# Side-chain swaps in a minibinder against arsenate reductase YffB

The target was arsenate reductase YffB.

Target sequence: MKKVMTTIYGIKNCDTIKKCKKWLEANNLTFTYHDYRTDGIDKEMVTTFVKQLGWENVLNKRGTTYRQLTDEQKASLNEETAIELLLEMPAMIKRPVLIHNNEYHLGFKPAQYETLFDI

Starting binder: NPLPDENLTPEERQRHLQIVRSYVQRIIDRIQEYLREHGGDGGDRRLFRQFIRQLFENENNDLQNEGLPESIRQIFDRAMDFFIRRYLP

Predicted structure:
Amino acid sequence: MKKVMTTIYGIKNCDTIKKCKKWLEANNLTFTYHDYRTDGIDKEMVTTFVKQLGWENVLNKRGTTYRQLTDEQKASLNEETAIELLLEMPAMIKRPVLIHNNEYHLGFKPAQYETLFDI
Amino acid sequence: NPLPDENLTPEERQRHLQIVRSYVQRIIDRIQEYLREHGGDGGDRRLFRQFIRQLFENENNDLQNEGLPESIRQIFDRAMDFFIRRYLP
């Protein structure tokens, strides 16, 4: 049986993170939870998320921080500027980020996770 | 593939709208609770703005994971524009 390494990333006190953790526990799946504020966040981590998932997918354009950006800031967004924004404001990273079997995924939906975890 | 918005039954539409209403009400309730705990006016402006930003970001992320049809999500987005203008000028 293949050993599976599973990590979910986010910020605590979020219903989606609580639901995700409960779903994994209910299905007897082993995982690590990484909280950006308690466990840290650095440029290498954010760069990896962006390289694996695409900066436009990682950055939550429907969130408050994005909506408060000026038109000039929005027009200047690219991979490098997005990495700097996400590092400064990790709440803009869509939650959770899942790493499972070295594959990166965004968000938590039970049906999607059933497919990813072969349940 | 998500269902096209034009194919929503009235019952499906009402279920989705109720989700949006519950999120909007929860935001209002949490802001009112914070105000009660901090002198009615929210206390320190920097801490209040920090609370508001975190609340709005968390609620946006949680709603996004509900998978609502785009037309329904836009109703929530307009409510968030109002909240941002009121609380994060």

All structures and binding effects described here were computed, and none was measured.

## F56L

The model indicated that F56L left the interface about as strong as before. In the binder's second helix, Phe56 only grazed target Thr64, and leucine did the same. So marginal a contact apparently had no need of an aromatic ring. The starting design remained the parent, the best design so far and the basis for the next variant.

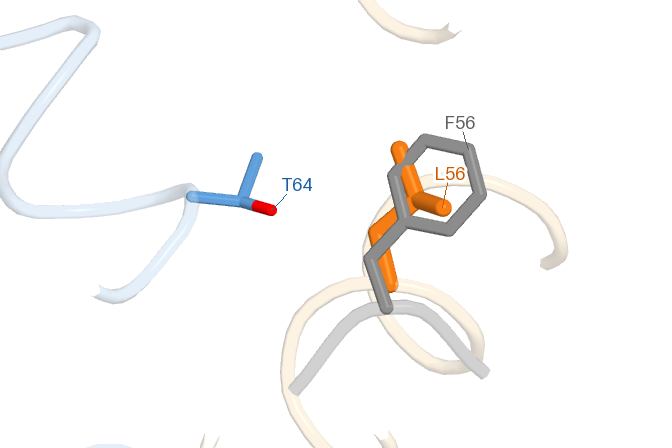
F56L beside target Thr64, with the old side chain gray, the new one orange and the target blue. Only one of the repeated predictions is pictured each time, with dashes for its possible hydrogen bonds; the discussion ignores those that don't recur across predictions.

## N61K

With N61K, predicted affinity for the target worsened. Binder Asn61, in the second helix, had rested against target Arg95 and hydrogen-bonded to its backbone. The variant could not be placed reliably and was dropped. A longer, positive side chain was probably unwelcome beside arginine.

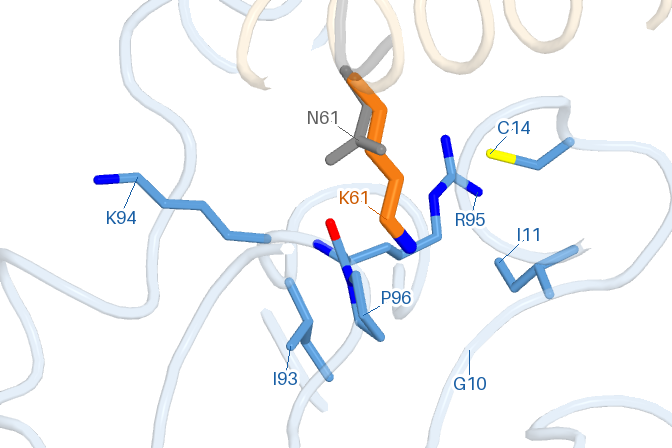
N61K overlaid on the parent's pose, near target Cys14, Lys94 and Arg95.

## N61D/Q64E

Once N61D/Q64E was made, the binder was expected to grip about as tightly as the parent. Binder Asp61 preserved the asparagine's contacts and added a salt bridge to target Arg95. A turn along the helix, Gln64 had brushed target Asn60 and Lys94, while Glu64 brushed target Arg62 and Lys94. Both acids matched the local positive charge, yet together they brought no net gain, and neither was kept.

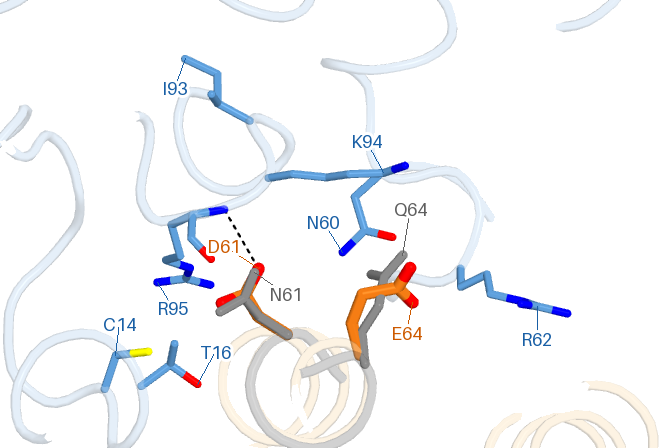
N61D/Q64E among target Asn60, Arg62, Lys94 and Arg95.

## N58Q

According to the model, N58Q weakened the interface. From the second helix, binder Asn58 had hydrogen-bonded to target Arg95 and the backbone of target Asn13. Glutamine offered the same amide on a longer arm, but gave no dependable binding geometry, suggesting that reach mattered here. Asn58 stayed.

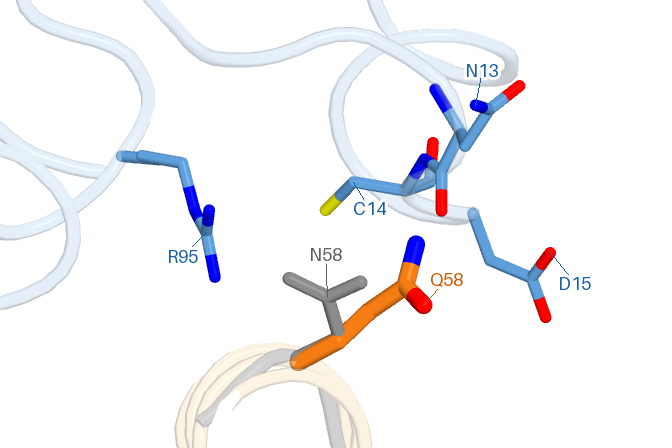
N58Q overlaid on the parent's pose, near target Asn13, Cys14 and Arg95.

## F56H/L88F

The pair F56H/L88F lowered predicted affinity and was set aside. Binder Phe56 had lightly touched target Thr64, while Leu88, in the binder's terminal loop, had hydrogen-bonded through its backbone to target Gln68. The variant's placement was uncertain, and the loss could not be assigned to either swap.

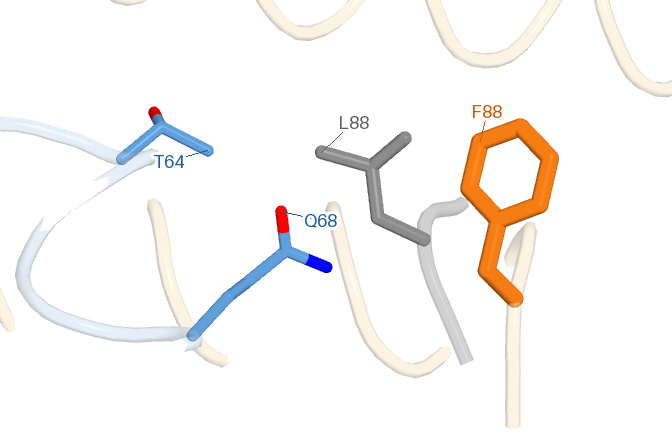
The L88F swap overlaid on the parent's pose, beside target Thr64 and Gln68.

## N58W/D81Q

With N58W/D81Q in place, the binder was predicted to hold the target more loosely than the parent did. A bulky ring replaced the small amide that had bonded to target Asn13 and Arg95, and the third helix lost the charge that had paired Asp81 with target Arg67. Either change could have hurt, but no trustworthy complex emerged to distinguish them. Neither was carried forward.

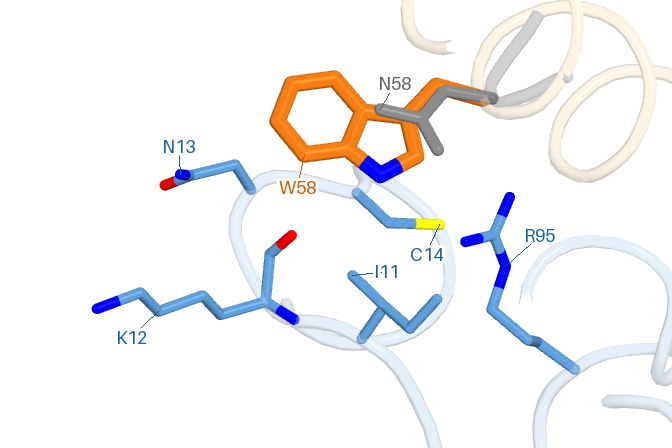
The N58W swap overlaid on the parent's pose, near target Asn13, Cys14 and Arg95.

## L88K

The model found the interface weaker with L88K, so the parent stood. Binder Leu88 had reached target Gln68 through its backbone, which lysine could in principle also do. That contact did not explain the loss, and the variant had no settled position to inspect.

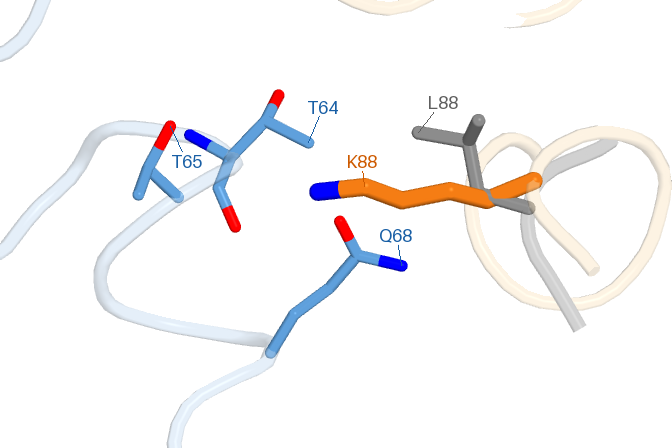
L88K overlaid on the parent's pose, near target Thr64, Thr65 and Gln68.

## D77Y

Computed affinity fell with D77Y. In the third helix, binder Asp77 had formed salt bridges with both Arg62 and Arg67 of the target. Tyrosine put a large neutral ring in its place, probably sacrificing that attraction. The variant lacked a reliable binding mode and was discarded.

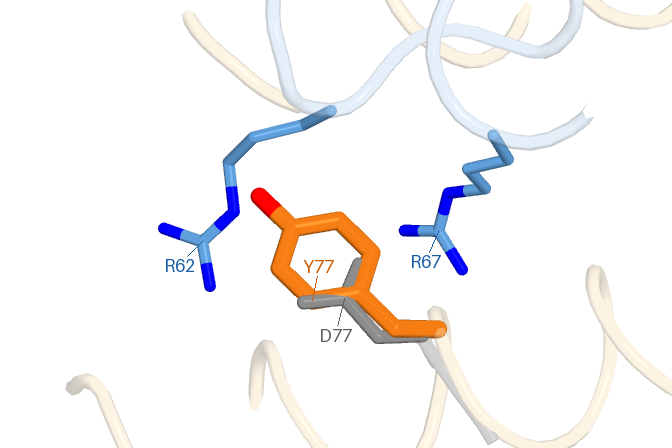
D77Y overlaid on the parent's pose, with target Arg62 and Arg67.

## D81N

After D81N, the expected grip was looser than the parent's. Asparagine nearly matched binder Asp81 in shape but could not form its salt bridge to target Arg67. Lost charge was thus a plausible cause, although the variant's geometry remained uncertain. Asp81 was retained.

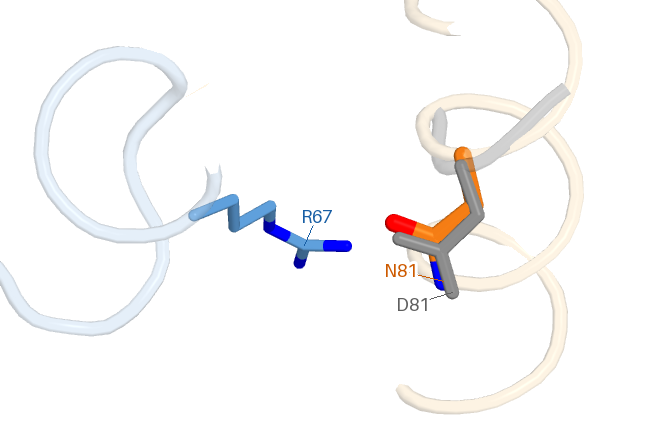
D81N overlaid on the parent's pose, beside target Arg67.

## L88Y

In the model, L88Y weakened the interface, and it was not kept. The complex was too uncertain to show whether the binder's backbone bond to target Gln68 survived. Every variant replacing Leu88 had fared worse, for reasons the contacts did not reveal.

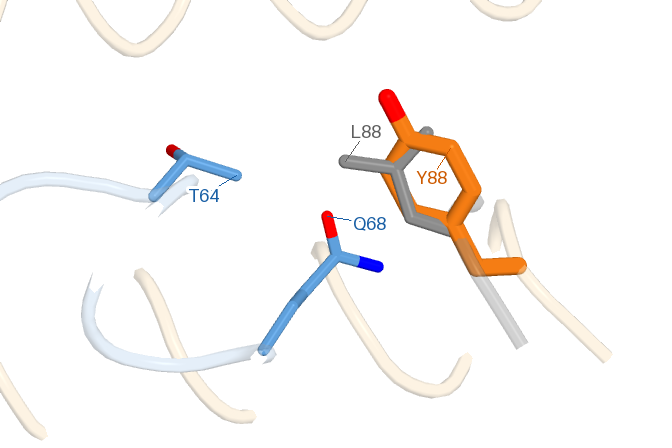
L88Y overlaid on the parent's pose, near target Thr64 and Gln68.

## N65Y

For N65Y, predicted affinity declined. Binder Asn65, in the second helix, had lain against target Thr16 and hydrogen-bonded to it and to the backbone of target Phe108. Tyrosine may have been too large for this polar site. The variant could not be positioned with confidence, and the parent was unchanged.

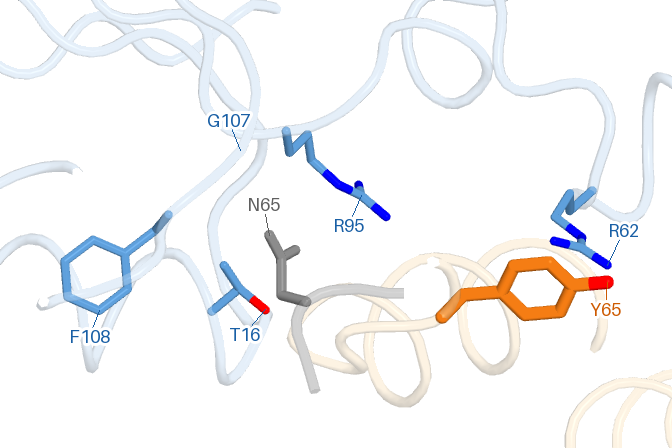
N65Y overlaid on the parent's pose, near target Thr16, Arg95 and Phe108.

## R73Q

Once R73Q was made, the binder was predicted to grip far more tightly than the parent. In the third helix, binder Arg73 had leaned on target Arg62, bringing its positive charge close to both that residue and target Arg67. Neutral glutamine kept the contact with Arg62, so relief of repulsion was the likely benefit.

Elsewhere, binder Gln64 and Asp77 settled against target Arg62 and binder Glu57 against target Thr65, while binder Asn65 lost its hydrogen bond to target Thr16. This variant became the parent.

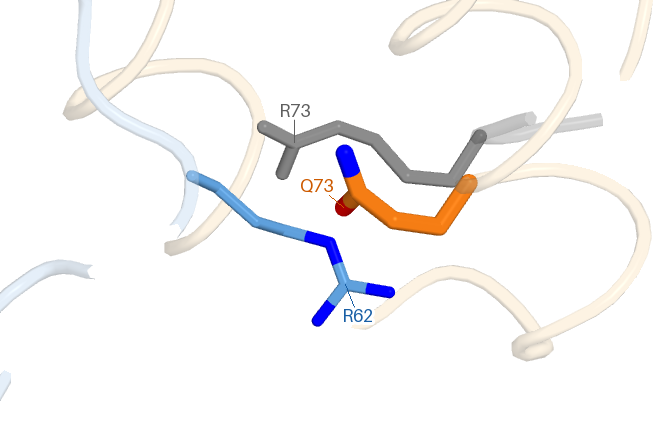
R73Q beside target Arg62.

## E70I

The model judged that E70I weakened the interface. Binder Glu70, in the third helix, had formed a salt bridge with target Arg62, whereas isoleucine made no lasting target contact. Binder Gln73 gained a hydrogen bond to that arginine, but binder Asn58, Asp77 and Met80 lost close packing with target Cys14, Arg62 and Arg67, respectively. The acid seemed to help seat the binder, and it stayed.

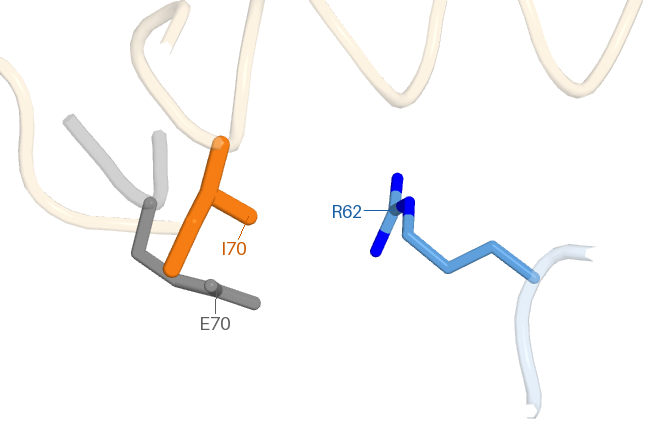
E70I beside target Arg62.

## M80L

With M80L, predicted affinity improved greatly. Both methionine and leucine lay against target Arg67 from the binder's third helix. Binder Asn60 gained a hydrogen bond to the target's own Asn60, and binder Glu57 lost its packing against target Thr65. Branched, less flexible leucine may have fitted the arginine's hydrocarbon stem better, though the contacts alone did not explain so large a gain. The swap joined R73Q in the parent.

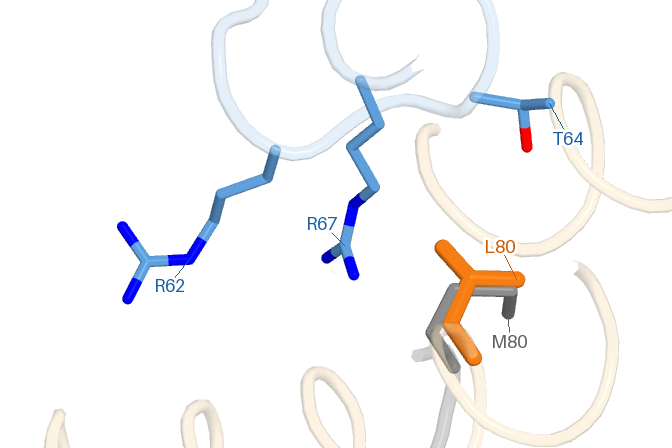
M80L among target Arg62, Thr64 and Arg67.

## R53V/E57D

Carrying R53V/E57D, the binder was expected to grip more tightly than the parent. In the second helix, Arg53 had only skimmed target Gln68, whereas Val53 nestled against target Thr64. The shorter Asp57 kept the hydrogen bonds to target Thr65 and the backbone of Thr64 and Thr65. It lay against both threonines, giving up glutamate's contacts with target Gly63 and Ala91.

Binder Asn60 gained contact with target Gly63 but lost a bond to the backbone of target Arg62, and binder Asp81 lost its salt bridge to target Arg67. A closer fit around the threonines may have outweighed these losses, though neither swap could be credited alone. Both passed into the parent.

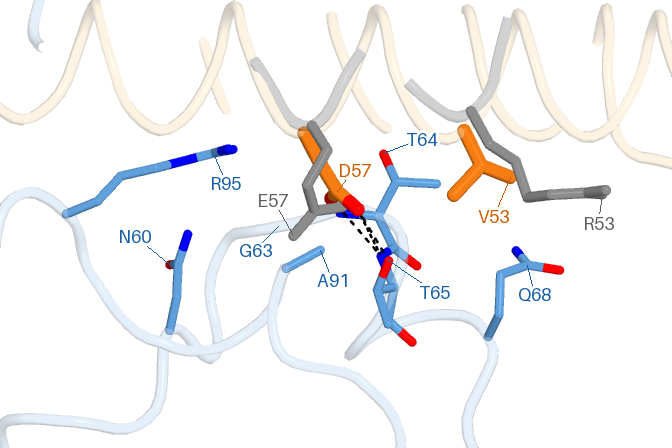
R53V/E57D near target Gly63, Thr64, Thr65, Gln68 and Ala91.

## Q64S

The model showed little change in interface strength with Q64S. Binder Gln64 had hydrogen-bonded to target Asn60 and rested against target Arg62, while the shorter serine made no persistent contact. The salt bridge from binder Asp81 to target Arg67 returned, perhaps in compensation. The swap was not adopted.

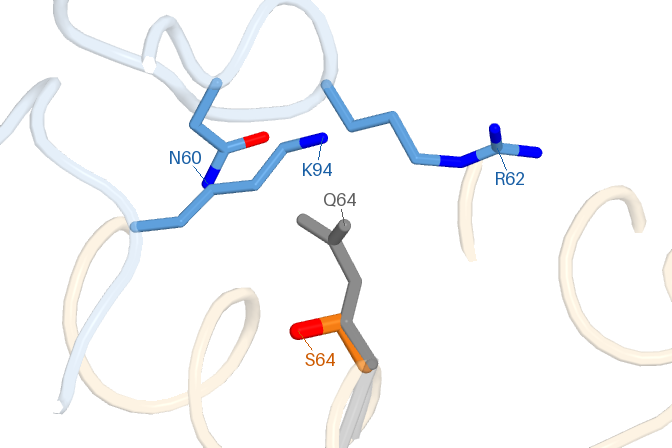
Q64S near target Asn60, Arg62 and Lys94.

## The design with R53V/E57D/R73Q/M80L

The best design overall carried R53V/E57D/R73Q/M80L. It was predicted to bind far better than the start, with a confidently modelled interface.

Final binder: NPLPDENLTPEERQRHLQIVRSYVQRIIDRIQEYLREHGGDGGDRRLFRQFIVQLFDNENNDLQNEGLPESIQQIFDRALDFFIRRYLP

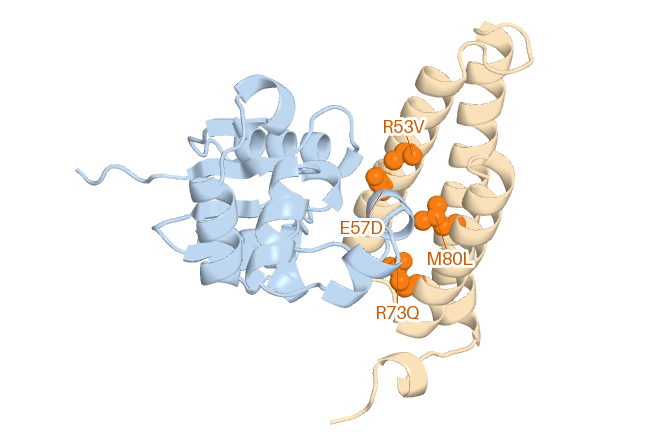
The final complex, with the target pale blue, the binder pale orange and the side chains changed by R53V/E57D/R73Q/M80L as orange spheres.

## What YffB asked of a binder

Opposite target Arg62 and Arg67, the predictions favored a third helix with acids at positions 70 and 77, neutral glutamine at 73 and leucine at 80, with Ile84 adding nonpolar contact. Binder Asp81 was preferred to asparagine in the starting design, although its salt bridge was absent from the best one.

Along the second helix, they favored Val53 and Asp57 as a pair against the target's Thr64 and Thr65 patch, and small polar side chains at 58, 61 and 65 around target Arg95 and Thr16. Binder Arg26, Asn60 and Asp62 also made polar contacts but were never varied. Leucine was tolerated at binder position 56, and serine at 64.

The predictions argued against positive charge at binder positions 61 and 73, larger side chains at 58 and 65, and trading the acids at 70 and 77 for bulky neutral residues. They also favored leaving binder Leu88 alone, even though its contacts did not show why.